# Minibinder designs against a bacterial cytidine deaminase

Target, bacterial cytidine deaminase: MPLEPLTSDDLELIEAAKAEISRLYLEDRHQIGAAVRTRSGQVYAAVHLDAYVRPVSVCAETIAIGKAVSEGERGGAVDIETIVAVRHPKPNEALRDLRVVSPCGSCRELISDYGPRARVIVSDGERLAKLPIADLLPRKYLRPRT

Starting binder: AWKIIIKWIKKKIKKKIKKILKKIIKILDKINEKFLKNTLKIIKKLKKNKNKKLIKKIKKINRKITEITWKIKIKLEKIA

All structures and binding outcomes below were computed, and none was measured.

## Design 1

The starting binder received four substitutions: isoleucine 43 to glutamate in its first helix, and arginine 63 to histidine, tryptophan 70 to asparagine and glutamate 77 to arginine in its second. Ile43 had grazed target Ser8, while Arg63 had rested on target Thr7 and formed a salt bridge with Asp9. Trp70 had covered the target's Pro2 through Pro5 and hydrogen-bonded to the Pro2 backbone. Glu77 had lain against target Met1 and Pro2, bonding to the Met1 backbone.

Were the binder to take on these substitutions, the predicted result would be a loss of binding. No reliable complex emerged. Giving up a large ring and a charge pair probably hurt, although the effects could not be separated.

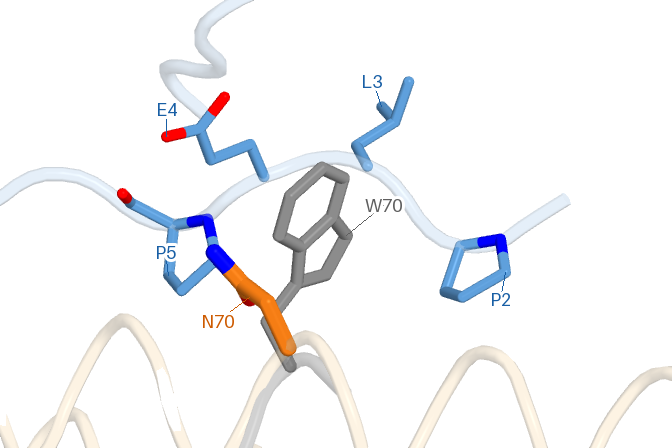
Binder tryptophan 70 to asparagine beside target Pro2 through Pro5, with the old side chain gray, the new one orange and target residues blue. Here and below, any dashes link polar atoms that lie close in one sampled model; a bond that most other predictions lack is treated as absent in the text.

## Design 2

Two second-helix positions changed, lysine 59 to leucine and lysine 73 to arginine. Lys59 had paired with Asp9 and Glu12 on a target helix, and Lys73 had leaned on target Pro2.

Under these substitutions, predicted affinity moved downward, and the binder's placement became uncertain. Leucine could offer the acidic residues no countercharge, a plausible cause, though Arg73 may have contributed.

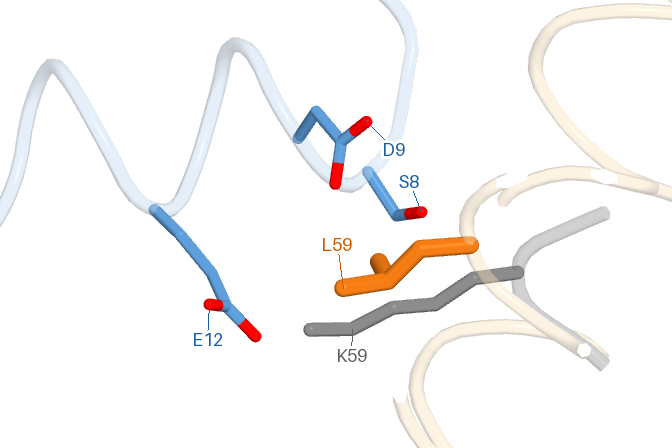
Binder lysine 59 to leucine, with target Ser8, Asp9 and Glu12.

## Design 3

This design changed asparagine 32 to methionine and tryptophan 70 to arginine. From opposite binder helices, both old residues had touched target Pro5, with Trp70 also spanning Pro2 through Glu4.

The computed change in binding was a decrease, with no dependable model of the complex. Proline packs well against aromatic faces, so a flexible, charged arginine may have been a poor replacement. Met32's share was unknown.

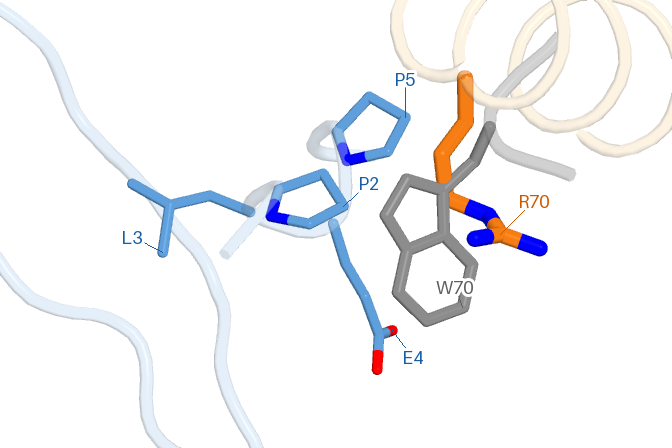
Binder tryptophan 70 to arginine, with target Pro2 through Pro5.

## Design 4

The substitutions were aspartate 29 to tryptophan and asparagine 62 to histidine. Binder Asp29 had only brushed Arg127 in a target loop, and Asn62 had hydrogen-bonded to the backbone of target Ser8.

When the pair was tried, binding dropped, per the model, and no clear arrangement was found. Tryptophan may have been too bulky, or histidine unable to reproduce the backbone bond.

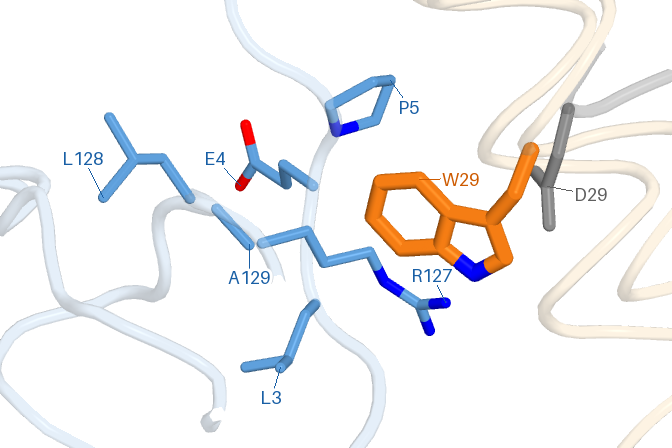
Binder aspartate 29 to tryptophan, near target Leu3 through Pro5 and Arg127 through Ala129.

## Design 5

Here the binder changed lysine 47 to threonine and lysine 73 to asparagine. Lys47 had formed a salt bridge with target Glu12, and Lys73 had contacted target Pro2.

With both in place, the expected result was weaker binding, and the complex could not be modelled with confidence. Short, neutral threonine could not keep the salt bridge, which may explain part of the loss.

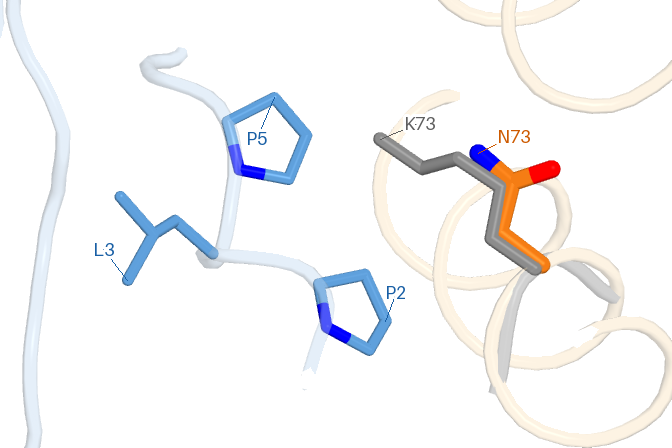
Binder lysine 73 to asparagine, with target Pro2, Leu3 and Pro5.

## Design 6

This design combined asparagine 32 to valine, leucine 40 to glutamine, tryptophan 70 to lysine and lysine 73 to phenylalanine. Binder Asn32, Trp70 and Lys73 had lined the target's Pro2 to Pro5 stretch, while Leu40 had sat against target Ser8 and Leu11.

Under this set, modelled affinity fell, leaving no trustworthy placement. Polar side chains at 40 and 70 plausibly weakened the nonpolar packing. The starting binder remained the running best.

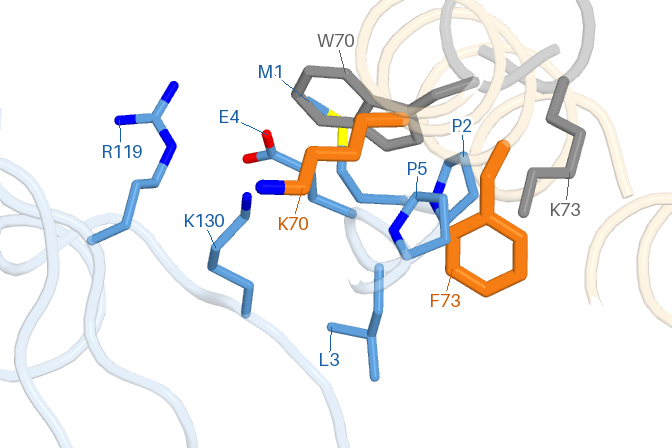
Binder tryptophan 70 to lysine and lysine 73 to phenylalanine, with target Met1 through Pro5, Arg119 and Lys130.

## Design 7

The only substitution was lysine 73 to isoleucine, where the binder's second helix had met target Pro2.

The predicted change in binding was an increase, and this design became the running best. Ile73 itself merely skimmed target Arg127, but contacts shifted widely. Binder Trp70 now bonded to the target's Leu3 backbone and reached Arg127, which also formed salt bridges with binder Asp29 and Glu77. Binder Lys44 paired with target Glu15, and Leu40 reached Glu12. Binder Leu36 and Leu40 left target Ser8, and Lys59 lost Glu12.

Removing a positive charge may have let the binder settle nearer Arg127. The gain seemed to come from that repositioning more than from isoleucine's own packing.

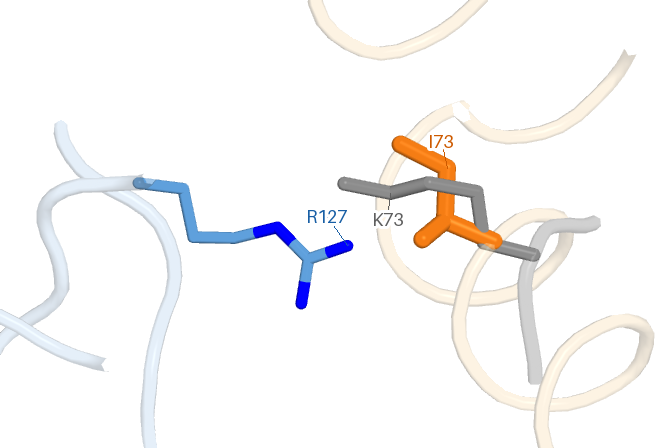
Binder lysine 73 to isoleucine, with target Arg127.

## Design 8

The next substitution was asparagine 32 to tyrosine, in the binder's first helix. In the running best, Asn32 had no stable contact with the target.

Tried alone, it made predicted binding drop sharply, and no credible complex formed. The old contacts did not explain this. The larger ring may have lacked room among the neighboring side chains present in this design.

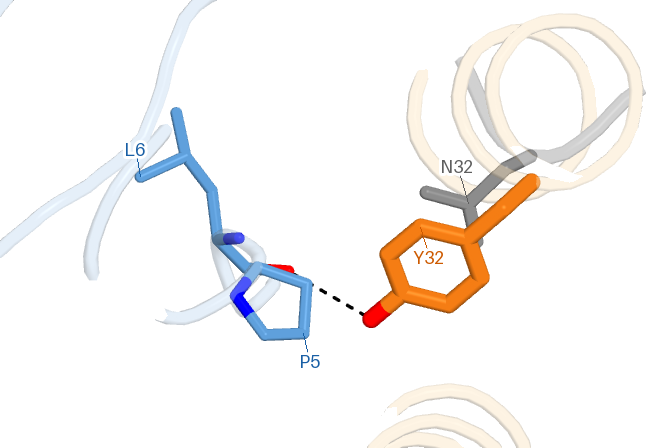
Binder asparagine 32 to tyrosine, with target Pro5 and Leu6.

## Design 9

This design changed tryptophan 70 to phenylalanine and glutamate 77 to aspartate. Binder Trp70 had covered target Leu3, Glu4, Pro5 and Arg127 and bonded to the Leu3 backbone. Glu77 had paired with Arg127.

Were the binder to adopt both, the model would expect a loss of binding. Phe70 kept the packing on Leu3 through Pro5 but lost Arg127 and, lacking a ring nitrogen, the hydrogen bond. Asp77 made no lasting contact, probably because it was too short. Either substitution could have been responsible.

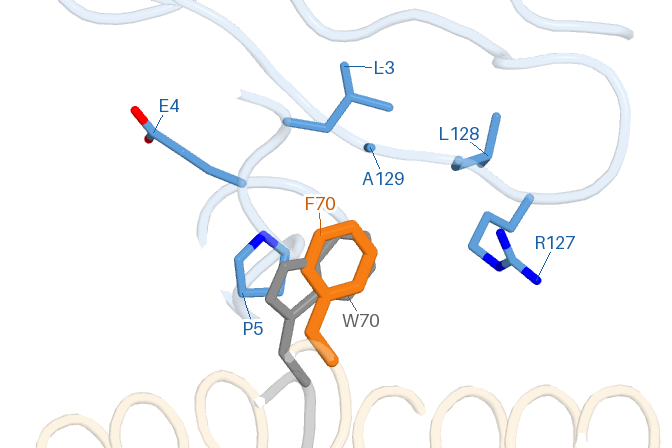
Binder tryptophan 70 to phenylalanine, with target Leu3 through Pro5 and Arg127 through Ala129.

## Design 10

The substitutions were lysine 37 to histidine, isoleucine 43 to phenylalanine, lysine 44 to leucine and arginine 63 to methionine. Binder Lys44 had paired with target Glu15. The others had touched the target lightly: Lys37 at Leu11, Ile43 at Ser8, and Arg63 at Thr7 and Asp9.

Under these substitutions, computed affinity moved far downward, and the binder found no definite position. Stripping positive charge opposite an acidic helix was a likely cause, perhaps compounded by crowding from Phe43.

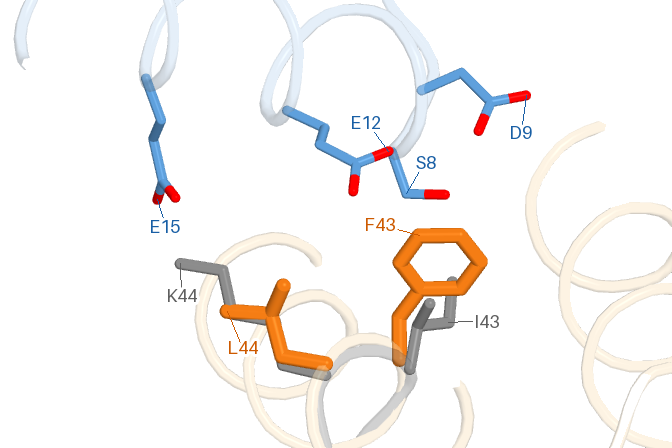
Binder lysine 44 to leucine and isoleucine 43 to phenylalanine, with target Ser8, Asp9, Glu12 and Glu15.

## Design 11

This design introduced lysine 44 to asparagine, threonine 66 to serine, tryptophan 70 to tyrosine and glutamate 77 to proline. Binder Lys44 and Glu77 had paired with target Glu15 and Arg127, respectively. Thr66 had touched target Pro5, and Trp70 had covered Leu3 through Pro5 and Arg127.

The predicted change was a large decrease in binding, without a reliable structure. Neither salt bridge could survive, and proline may have distorted the helix, so little could be concluded about Tyr70 or Ser66.

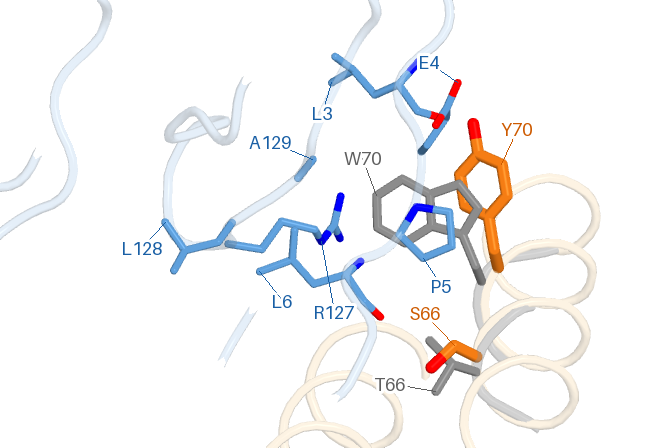
Binder tryptophan 70 to tyrosine and threonine 66 to serine, with target Leu3 through Leu6 and Arg127 through Ala129.

## Design 12

The binder received lysine 37 to threonine, leucine 40 to arginine, asparagine 62 to glutamine and isoleucine 73 to alanine. Leu40 had rested on target Leu11, Glu12 and Glu15, and Asn62 had bonded to the target's Ser8 backbone. Lys37 and Ile73 had grazed target Leu11 and Arg127, respectively.

When these were tried, modelled binding fell steeply and the docking became unreliable. Despite the nearby glutamates, arginine may have fitted poorly against nonpolar Leu11, though it was not tested alone. Design 7 remained the running best.

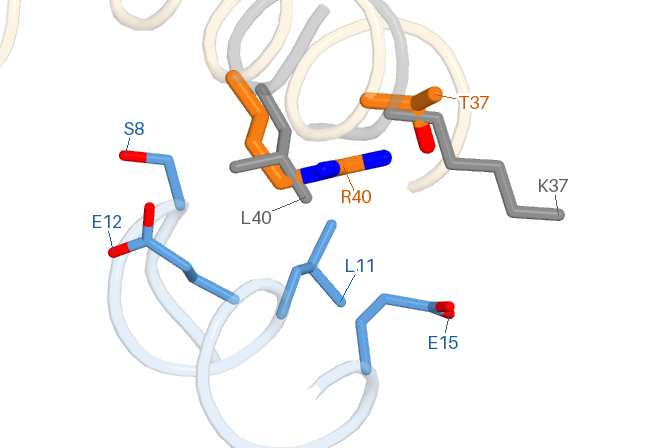
Binder leucine 40 to arginine and lysine 37 to threonine, with target Ser8, Leu11, Glu12 and Glu15.

## Design 13

This design combined aspartate 29 to asparagine, asparagine 32 to tyrosine, lysine 47 to arginine and tryptophan 70 to phenylalanine. Binder Asp29 and Lys47 had paired with target Arg127 and Glu12, respectively, while Asn32 had no steady partner. Trp70 had covered target Leu3 through Pro5 and Arg127, bonding to the Leu3 backbone.

Were the binder to take on all four, the predicted result would be improved binding, and they entered the running best. Tyr32 lay against target Pro5 and hydrogen-bonded to the backbones of Leu6 and Leu128. Phe70 gave up the hydrogen bond but kept the packing and added target Ala129. Asn29 rested on Arg127, Arg47 kept Glu12, and binder Thr66 lost Pro5.

Tyr32 had fared badly alone, as had Phe70 alongside Asp77. The smaller ring at 70 may have made room for tyrosine, since both touched Pro5, but no design isolated that pairing.

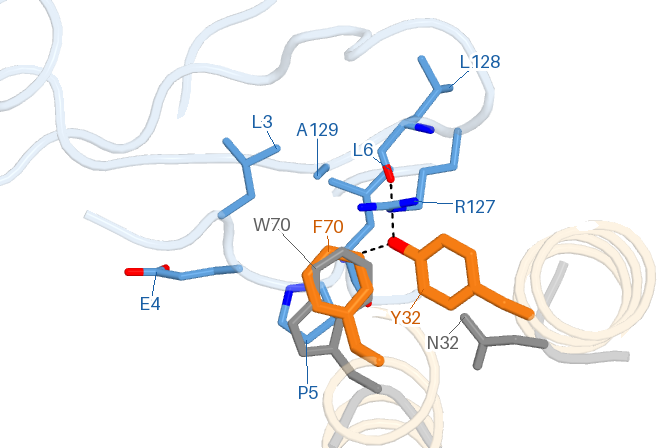
Binder tryptophan 70 to phenylalanine and asparagine 32 to tyrosine, with target Leu3 through Leu6 and Arg127 through Ala129.

## Design 14

Two first-helix positions changed, tryptophan 2 to asparagine and isoleucine 43 to valine. Binder Trp2 had made no consistent target contact, and Ile43 had brushed target Ser8.

Under this pair, predicted affinity moved upward, and both were carried forward. Asn2 stayed out of contact and Val43 still only brushed Ser8, so the contacts offered no explanation.

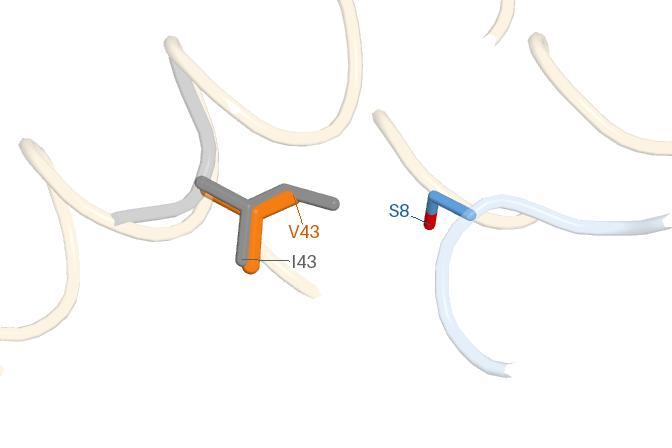
Binder isoleucine 43 to valine, with target Ser8.

## Design 15

The substitutions were asparagine 29 to glutamine, leucine 36 to tyrosine, lysine 44 to histidine and glutamate 67 to leucine. Binder Asn29 had contacted target Arg127, and Leu36 had nestled against target Leu6 and Thr7. Lys44 had paired with target Glu15, and Glu67 had skimmed target Pro5.

The computed change in binding was a large decrease, with no convincing complex. Tyrosine may have overfilled the space at 36, and mostly neutral histidine was probably a poor partner for Glu15.

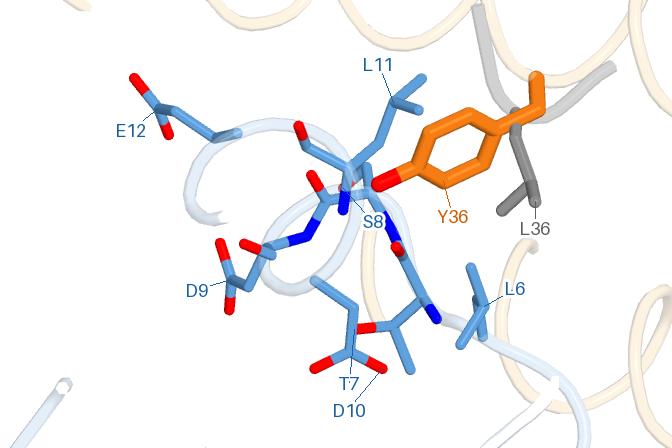
Binder leucine 36 to tyrosine, with target Leu6 through Glu12.

## Design 16

This design changed isoleucine 31 to leucine and threonine 39 to alanine in the binder's first helix. Ile31 had no regular target contact, while Thr39 had pressed on target Ser8.

When both were tried, binding rose, per the model, giving a new running best. Leu31 remained out of contact, and Ala39 only grazed Ser8. Binder Asn29 gained a hydrogen bond to target Arg127, Tyr32 reached that same residue, and Arg63 settled on target Thr7, while Asn62 lost its Ser8 bond. Less bulk at 39 may have allowed a closer fit, and both new residues also favor helices more than their predecessors.

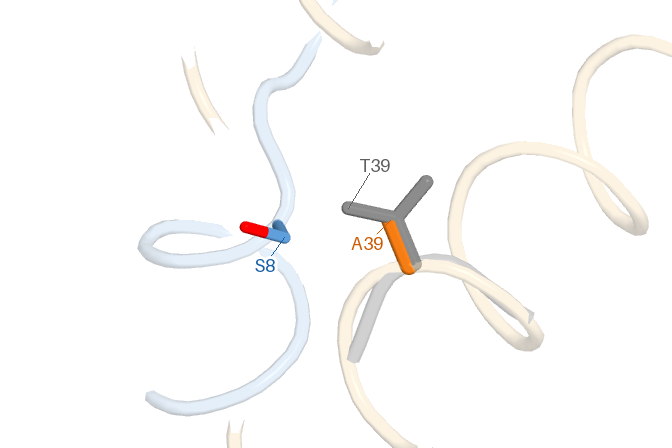
Binder threonine 39 to alanine, with target Ser8.

## Design 17

The single substitution was isoleucine 74 to methionine, in the binder's second helix. Ile74 had made glancing contact with target Arg127.

Were the binder to take it on, the expected result would be essentially no change in binding. Met74 packed more fully on Arg127, but the flexible side chain apparently brought no net benefit, and it was not kept.

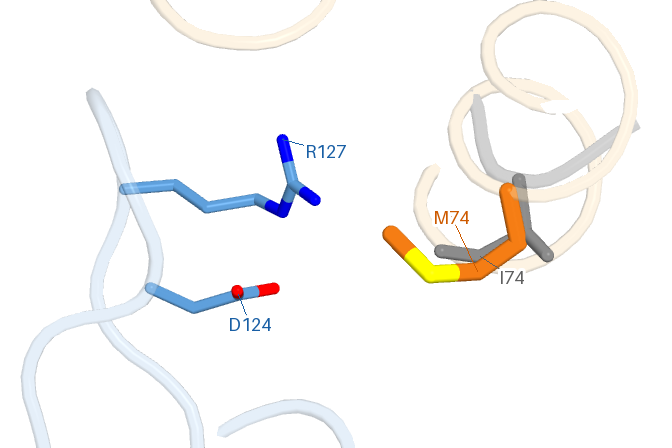
Binder isoleucine 74 to methionine, with target Asp124 and Arg127.

## Design 18

The binder received leucine 36 to phenylalanine, leucine 40 to phenylalanine, lysine 44 to arginine and phenylalanine 70 to leucine. Leu36 had touched target Leu6 and Thr7, Leu40 had touched target Leu11 and Glu12, and Lys44 had paired with target Glu15. Phe70 had spanned the target's Leu3 through Pro5, Arg127 and Ala129.

Under these substitutions, predicted affinity dropped sharply, and no secure placement remained. Rings may have crowded the leucine sites, while Leu70 lacked a broad aromatic face. The effect of the charge-preserving Arg44 could not be separated.

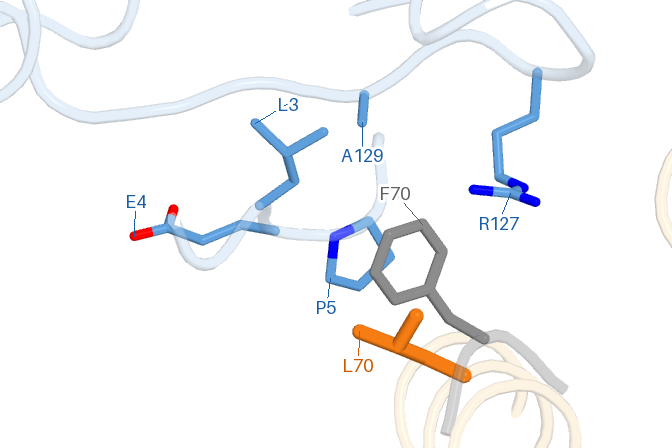
Binder phenylalanine 70 to leucine, with target Leu3 through Pro5, Arg127 and Ala129.

## The resulting binder

Design 16 was the best overall, carrying the substitutions from designs 7, 13, 14 and 16. Its interface was modelled with confidence, and its predicted binding was far better than the starting binder's.

Final sequence: ANKIIIKWIKKKIKKKIKKILKKIIKILNKLYEKFLKNALKIVKKLRKNKNKKLIKKIKKINRKITEITFKIIIKLEKIA

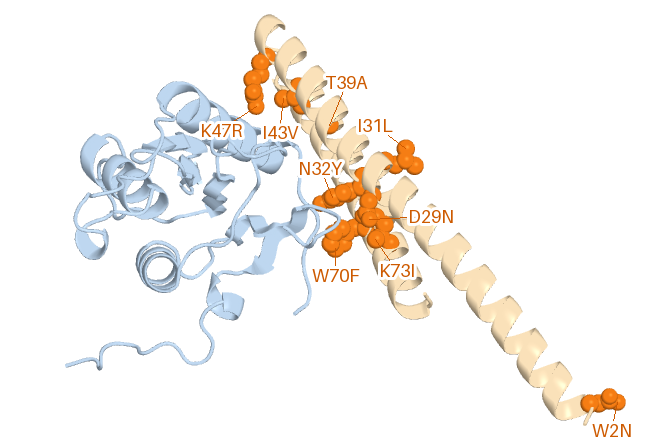
The whole final complex, with the target pale blue, the binder pale orange and side chains that differ from the start as orange spheres.

## What the predictions favored

Around the target's Leu3 to Leu6 loop and Arg127 to Ala129, the predictions favored two aromatic binder residues: Phe70 for broad packing and Tyr32 for packing and backbone hydrogen bonds. Tyr32 succeeded only when introduced with Phe70, Asn29 and Arg47, so these are best kept together. Target Arg127 was held by binder Asn29 and the long acidic side chain of Glu77, with isoleucine preferred over lysine at nearby position 73.

Along target Leu6, Thr7 and Leu11, the predictions favored leucines at binder positions 36 and 40, supported by Lys37 and Arg63, with small residues at 39 and 43 facing Ser8. The target's acidic helix called for long, positive side chains: binder Lys59 for Asp9, Arg47 for Glu12 and Lys44 for Glu15.

The substitutions to avoid were inferred mostly from combined changes. Predicted binding fell in designs that neutralized those positive charges, put rings or polar residues at 36 or 40, removed the aromatic ring at 70, or shortened or replaced Glu77.